User: The surface in question is an arginine-rich patch on a helix-hairpin-helix domain-containing protein from Verrucomicrobiaceae. A nanobody is modelled against it, and mutations are tried on the best design so far. Here are the two chains, each numbered sequentially from its first residue.
Target: MIVTGESALYHRQPAEQAGPGRIDINFGSQQELESLPGIGPVLAKAIMAARPFSSVEDLVRVRGVGSTQVEKLRPLIKAGRGRRSVDLR
Starting nanobody: QVQLVESGGGLVQAGGSLRLSCAASGSISNLDSMGWYRQAPGKQRELVAVIFRSGRIDYADSVEGRSTISSDNAKNTVYLQLSSLKPEDTAVYYCNAVRVPGDIISGYTQYWGQGTQVTVSS

Predicted complex (target, then binder):
Amino acid sequence: MIVTGESALYHRQPAEQAGPGRIDINFGSQQELESLPGIGPVLAKAIMAARPFSSVEDLVRVRGVGSTQVEKLRPLIKAGRGRRSVDLR
Amino acid sequence: QVQLVESGGGLVQAGGSLRLSCAASGSISNLDSMGWYRQAPGKQRELVAVIFRSGRIDYADSVEGRSTISSDNAKNTVYLQLSSLKPEDTAVYYCNAVRVPGDIISGYTQYWGQGTQVTVSS
Repeated sequence: MIVTGESALYHRQPAEQAGPGRIDINFGSQQELESLPGIGPVLAKAIMAARPFSSVEDLVRVRGVGSTQVEKLRPLIKAGRGRRSVDLR
Repeated sequence: QVQLVESGGGLVQAGGSLRLSCAASGSISNLDSMGWYRQAPGKQRELVAVIFRSGRIDYADSVEGRSTISSDNAKNTVYLQLSSLKPEDTAVYYCNAVRVPGDIISGYTQYWGQGTQVTVSS
């Protein structure tokens, strides 16, 4: 249910509420990605090659990253800041 | 299956502005994202800006506040407006589109344009 007023700002999903310090899977450097648990150089490059991701859940499309690993990584990562464009239609 | 054609690149003075266009054709009704990458000489190709099917937009920190990605769905075109250009923005800019089939989680397809050169002189 969508709430009105300032509470409507929290309609953004919890994954986008991550504070500073989370690593951006779309824009983070290879070195930053390699700092993640279970992410070595090969997986870091594979993540970069599969960009862009619409959500952290989309990491499962990277060979070698399964849903269990995504759940472990979830508190450590984000997929962008979540802006909306003015759609010209 | 998807063709992407960039235009709008060129030579511009530092502090100037350019608008890049990417016209998409072919099987484009279900693309998951369109966006822009750039590659400067001797550097890795980097994501600059992306718009997702949901309408969500993200930018690289290096262009945040100096760029705007937008779409015109009637023209099947995505734009990247660059302003306050710096010499370090000099690169080949590539349009990119991604399709993720709903029934093939490990399968995704990327489409790339040929690139358009942006050169920013001091």
Which parts of the target does the starting design cover?

Reply: Mostly loops. One stretch runs from the target's Arg51 to Ser54, another from Ala79 to Leu88, with Asn26, Phe27 and the helix residues Ala49, Ala50 and Arg61 nearby. The binder's CDR2 does much of the work: Phe52 packs on the target's Pro52, Phe53 and Ser54, while Arg56 and Asp58 hydrogen-bond to target backbone. The framework acids Asp61 and Glu64 form salt bridges with target arginines, and CDR3 adds Val100, Tyr108 and Gln110. All structures and binding effects here are computed, judged from modelled complexes and how their interfaces score; whether any design really binds is unknown.

User: Start with Phe52Asp/Asp58Ser, both in CDR2. How does this variant do?

Reply: Its predicted affinity is much lower, so the starting design remains the running best. Phe52 had packed on the target's Pro52, Phe53 and Ser54. Asp58 had packed on Phe27 and Gly80, its side chain hydrogen-bonding to the backbone of the target's Arg81 and Gly82. With both changed, the model finds no reliable placement, so no new contacts can be read. A likely factor is that a small, charged aspartate cannot replace the phenylalanine's aromatic packing, though the pair leaves each share unknown.

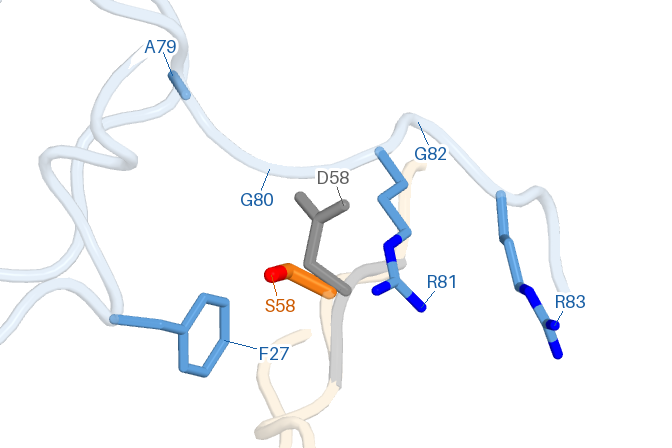
Asp58Ser laid onto the earlier design's pose, old side chain gray and new one orange, with target residues Phe27, Ala79, Gly80, Arg81, Gly82 and Arg83 in blue. These views use one predicted model apiece and draw its polar contacts as dashes; some don't hold up in repeat predictions, and the text doesn't count them.

User: What about Ser33Tyr in CDR1 with Ile57Phe in CDR2, again on the starting design?

Reply: This variant scores far below the running best, which stays unchanged. Ser33 had only a slight contact with the target's Pro52, and Ile57 only grazed Arg83. The new complex is too uncertain to show what either aromatic ring touches. Added bulk may crowd the interface at one or both positions, but the pair cannot say which.

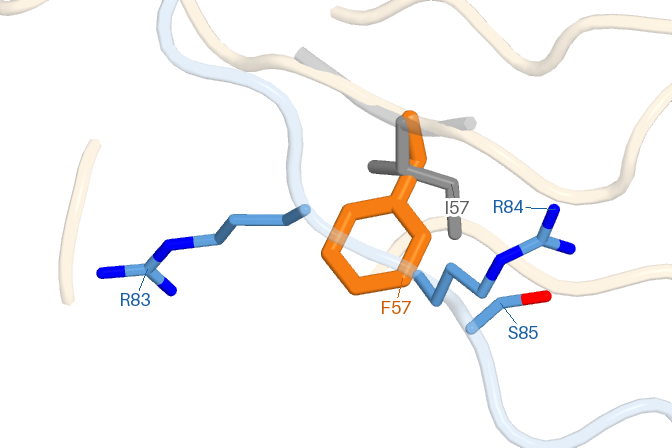
Ile57Phe laid onto the earlier design's pose, with target residues Arg83, Arg84 and Ser85.

User: And Ser33Asn/Arg56Tyr?

Reply: The double mutation is predicted to diminish binding greatly, and the starting design is kept. Arg56, in CDR2, had used its side chain to hydrogen-bond to the backbone of the target's Ser54 and Ala79; Ser33 had made only that slight contact with Pro52. No trustworthy interface replaces these. Tyrosine probably cannot copy the reach of arginine's long, charged arm, but asparagine at position 33 may also contribute.

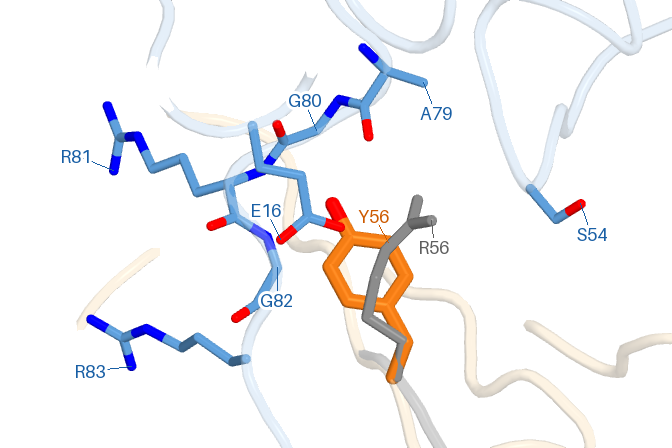
Arg56Tyr laid onto the earlier design's pose, with target residues Glu16, Ser54, Ala79, Gly80, Arg81, Gly82 and Arg83.

User: Try position 33 alone, then: Ser33Leu.

Reply: Predicted affinity is again much lower, this time from a single mutation, and the running best does not change. The serine lay at the edge of the target's Pro52, and the leucine variant has no dependable pose to compare. Leucine is larger and greasier, so it may fit poorly there. Still, so slight an original contact does not explain so large a drop.

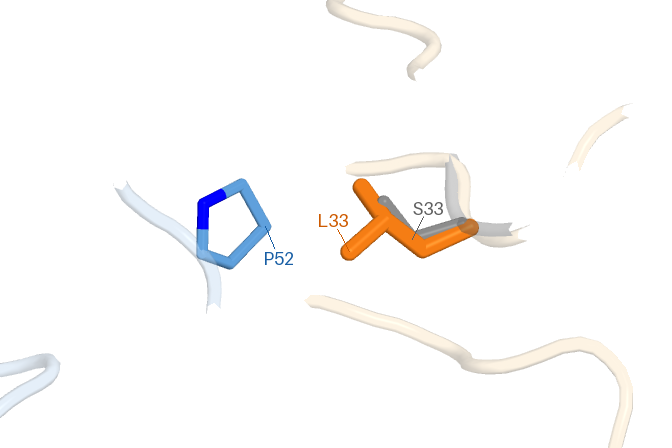
Ser33Leu laid onto the earlier design's pose, with target residue Pro52.

User: Next, Ser54Tyr/Arg56Ser, two CDR2 positions on the starting design.

Reply: It scores below the running best, so neither mutation is carried forward. Ser54 had just brushed the target's Arg84, while Arg56 had held the backbone of Ser54 and Ala79. In the new model neither Tyr54 nor Ser56 keeps a lasting contact. The binder's Gln44 gains a hydrogen bond to the target's Gln30, but Val100 loses its packing on Arg61. Serine is probably too short to do arginine's job at position 56, though the tyrosine's share is unresolved.

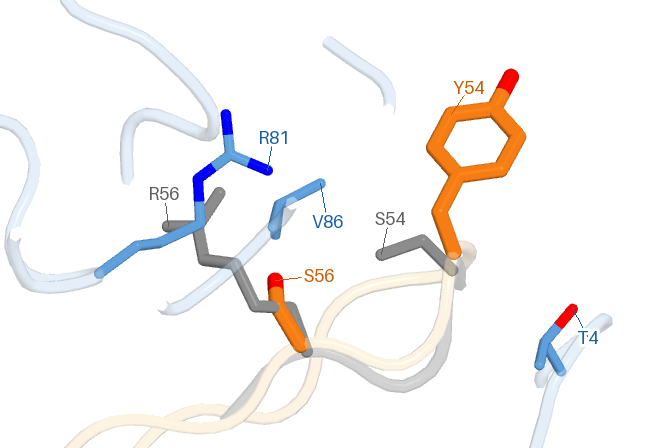
Ser54Tyr and Arg56Ser, with the old binder laid onto the new pose and target residues Thr4, Arg81 and Val86.

User: How does Phe52Asn/Asp58Ile fare?

Reply: Binding is predicted to be much weaker, and the starting design still leads. The mutations touch both the aromatic packing by Phe52 and the polar hold of Asp58 on the backbone of the target's Arg81 and Gly82. What follows cannot be modelled with confidence. Isoleucine has no polar side-chain group with which to remake those hydrogen bonds, a plausible part of the loss; asparagine's part cannot be separated.

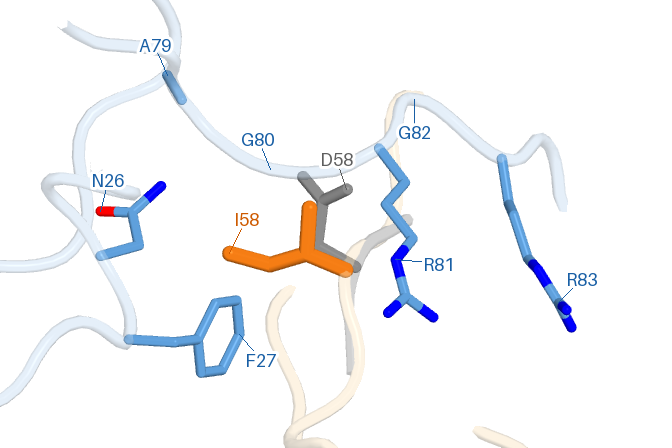
Asp58Ile laid onto the earlier design's pose, with target residues Asn26, Phe27, Ala79, Gly80, Arg81, Gly82 and Arg83.

User: Moving to CDR3, what does Tyr108Asp do?

Reply: Alone, it lowers predicted affinity, so Tyr108 stays. The tyrosine had packed on the target's Ala50 and Arg61. Asp108 settles against nothing, and neighbouring Val100 also comes away from Arg61. An acid near an arginine might sound attractive, but here its charge apparently does not make up for the lost aromatic surface.

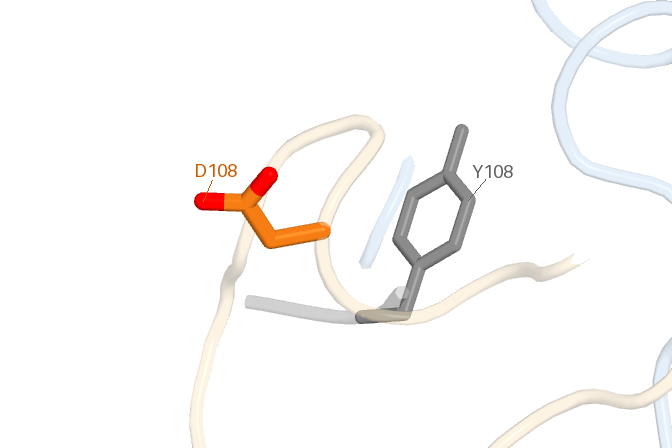
Tyr108Asp, with the old binder laid onto the new pose and no target residue close enough to be drawn.

User: Would Val50Leu/Asp58Leu, back in CDR2, behave differently?

Reply: This variant also scores far below the running best and is dropped. Val50 had packed on the target's Pro52, and Asp58 had combined packing on Phe27 and Gly80 with its backbone hydrogen bonds. The replacement interface is too ill-defined to interpret. Leucine at 58 cannot make side-chain hydrogen bonds, which may matter, but the effect of Val50Leu is not isolated.

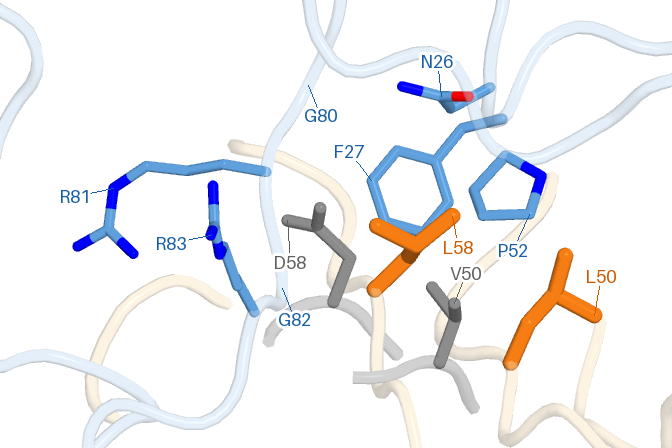
Val50Leu and Asp58Leu, with target residues Asn26, Phe27, Pro52, Gly80, Arg81, Gly82 and Arg83.

User: Phe52Leu/Arg56Gln is a gentler-looking pair. What is the prediction?

Reply: A large fall in predicted affinity, leaving the starting design in place. Phe52 had covered the target's Pro52, Phe53 and Ser54, and Arg56 had bonded to the backbone of Ser54 and Ala79. Neither set of contacts can be traced in a convincing new pose. Leucine is greasy but lacks an aromatic ring, so it may not replace phenylalanine; the shorter, uncharged glutamine could be equally to blame.

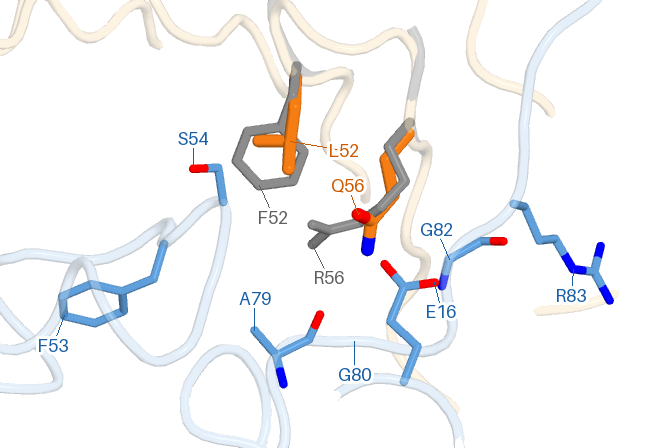
Phe52Leu and Arg56Gln laid onto the earlier design's pose, with target residues Glu16, Phe53, Ser54, Ala79, Gly80, Gly82 and Arg83.

User: What about Ile51Pro, also in CDR2?

Reply: That single mutation is predicted to diminish binding severely, and Ile51 is retained. The isoleucine had no lasting contact with the target, so lost contacts do not explain the result, and the new complex is not resolved well enough to help. Proline restricts the backbone, so it may disturb the shape of the loop that carries Phe52 and Arg56.

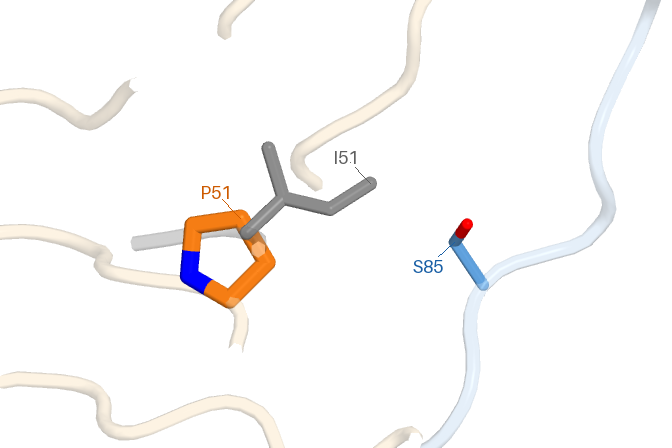
Ile51Pro laid onto the earlier design's pose, with target residue Ser85.

User: And Tyr59Asp, at the far end of CDR2?

Reply: Predicted affinity is higher, and Tyr59Asp joins the running best. Tyr59 had merely skimmed the target's Phe27 and Arg83. Asp59 forms a salt bridge with Arg81, and its own backbone hydrogen-bonds to that same arginine. The natural inference is charge: an acid suits this arginine-rich stretch better than a neutral ring.

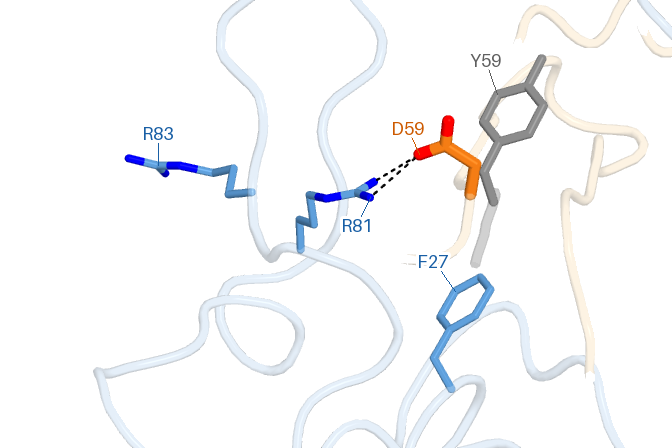
Tyr59Asp, with target residues Phe27, Arg81 and Arg83.

User: With Asp59 in place, consider Ser33Pro/Arg53Ala, in CDR1 and CDR2.

Reply: It scores below the running best, so only Tyr59Asp is kept. Pro33 does pack on the target's Pro52, more than Ser33 managed, while position 53 has no steady contact before or after. But the binder shifts: Phe52 loses its packing on Pro52, and Val100 loses Arg61. The new proline contact may come at the expense of those neighbours, though the paired mutations leave the cause open.

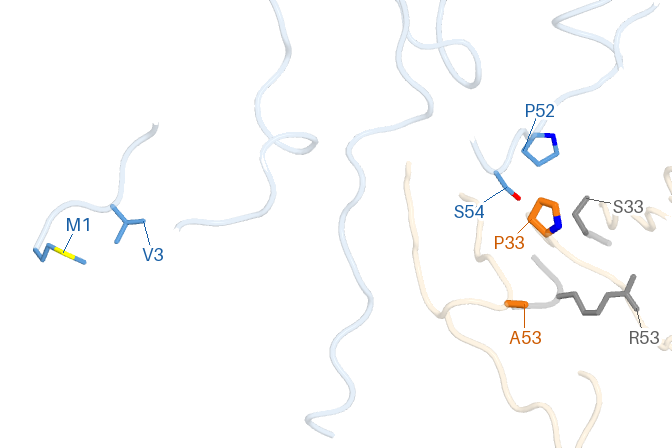
Ser33Pro and Arg53Ala, with target residues Met1, Val3, Pro52 and Ser54.

User: Now Ile57Tyr on the Asp59 design?

Reply: Predicted affinity is essentially unchanged, and the running best stands. Ile57 had lightly touched the target's Glu6 and Arg84; Tyr57 packs on Arg84 and Ser85. The pose moves, and the binder's Gln44 gains a hydrogen bond to Gln30. On paper these are gains, and the contacts do not show why they bring no improvement.

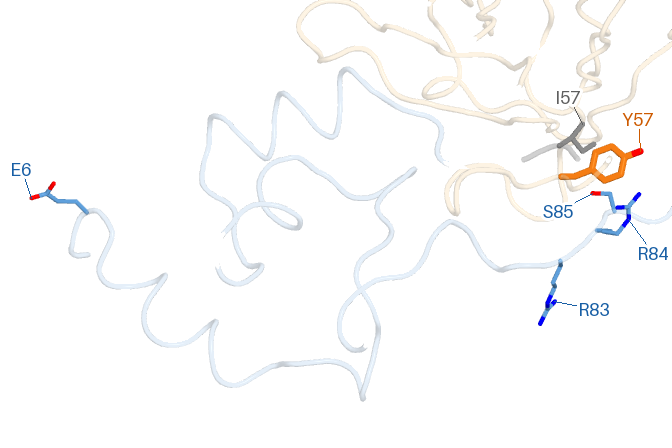
Ile57Tyr, with target residues Glu6, Arg83, Arg84 and Ser85.

User: Then Ile57Thr/Asp58Thr, again with Asp59 present?

Reply: The pair is predicted to boost binding, so both threonines are carried forward with Asp59. Where Ile57 had made only light contact, Thr57 packs on the target's Ser85 and hydrogen-bonds to the backbone of Arg83 through both its side chain and its own backbone. Thr58 keeps the packing on Phe27 and Gly80 that Asp58 had in this design, and adds a side-chain hydrogen bond to the backbone of Arg81. Threonine's small, polar side chain seems suited to this exposed backbone. The pose also shifts, and the two contributions are not separated.

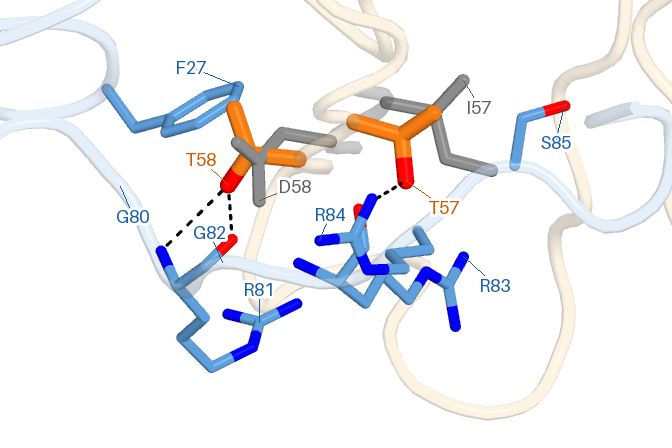
Ile57Thr and Asp58Thr, with target residues Phe27, Gly80, Arg81, Gly82, Arg83, Arg84 and Ser85.

User: On top of that, what does Gly102Pro/Ile105Pro do in CDR3?

Reply: Predicted affinity is much higher, and both prolines join the running best. Position 102 has no steady target contact before or after. Ile105 had scarcely met the target's Val60 and Arg61, whereas Pro105 packs on Arg61. Elsewhere, the backbone of Ala60 hydrogen-bonds to Arg81, Ser70 packs on Leu88 and Ser106 on Arg63, while Tyr108 loses a hydrogen bond to the backbone of Ala49. Prolines may stiffen the loop in a favourable shape, but neither is tested alone.

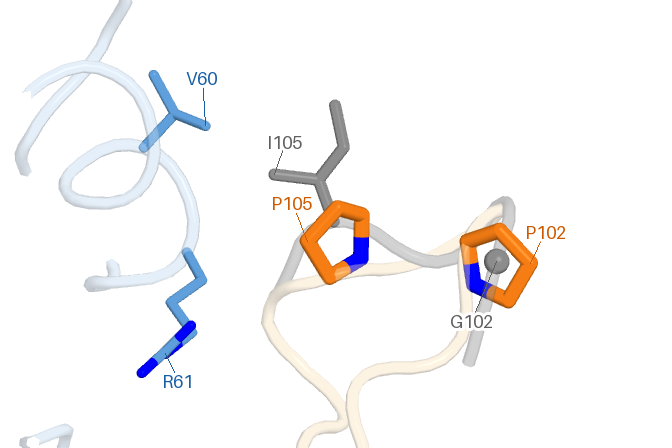
Gly102Pro and Ile105Pro, with target residues Val60 and Arg61.

User: And Thr57Ala/Val98Asn on this design?

Reply: Predicted affinity is lower, so Thr57 and Val98 both stay. Ala57 only skims the target's Arg84, giving up the hydrogen bonds to Arg83 and the packing on Ser85. Position 98 grazes Arg51 and Pro52 either way. Arg56 gains a hydrogen bond to the backbone of Arg81, but the contacts from Ala60, Ser70 and Ser106 described for the previous variant disappear. Alanine has no hydroxyl to hydrogen-bond with, a likely contributor, though Val98Asn could matter too.

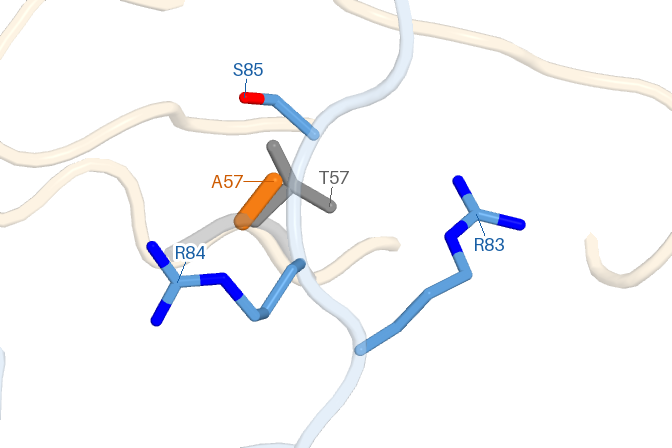
Thr57Ala, with target residues Arg83, Arg84 and Ser85.

User: Which design is the overall best, then?

Reply: The one carrying Ile57Thr, Asp58Thr, Tyr59Asp, Gly102Pro and Ile105Pro. Its predicted affinity is far higher than the starting design's, and its interface is modelled with confidence. Asp59 now forms salt bridges with both Arg81 and Arg83 of the target.
Final nanobody: QVQLVESGGGLVQAGGSLRLSCAASGSISNLDSMGWYRQAPGKQRELVAVIFRSGRTTDADSVEGRSTISSDNAKNTVYLQLSSLKPEDTAVYYCNAVRVPPDIPSGYTQYWGQGTQVTVSS

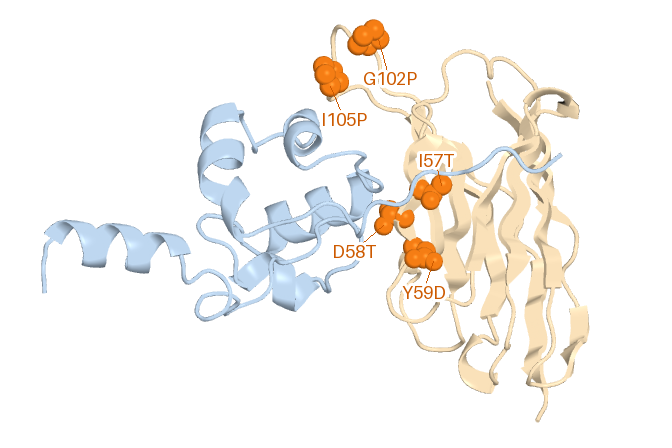
The whole final complex, target pale blue and binder pale orange, with the side chains that differ from the start shown as orange spheres.

User: What does this target want from a binder?

Reply: The predictions favor a CDR2 that combines aromatic packing, small polar groups and negative charge. At position 52, phenylalanine covers the target's Pro52, Phe53 and Ser54; every variant replacing it scores far lower, though always with a second mutation. Arg56 looks worth keeping for its long reach to target backbone, with the same caveat. Position 57 favors threonine over isoleucine or alanine, judging from paired mutations, while tyrosine alone brings no gain. Threonine also does well at 58 beside Thr57, whereas serine, isoleucine and leucine appear only in losing pairs.

The clearest single gain is an acid at 59, facing the target's Arg81 and Arg83. Asp61 and Glu64 add to that charge pairing, although neither is varied. In CDR3, an aromatic residue at 108 is favored for packing on Ala50 and Arg61, and proline at 105 adds to the Arg61 contact, its benefit seen only together with Pro102.

What to avoid, on these predictions, is proline at 51, leucine at 33 and aspartate at 108, each unfavorable on its own. Other replacements of Ser33 also lose, but in pairs, so leaving that serine alone is the safer choice. Charge needs the right place: an acid helps at 59, yet fails to replace the aromatic ring at 108.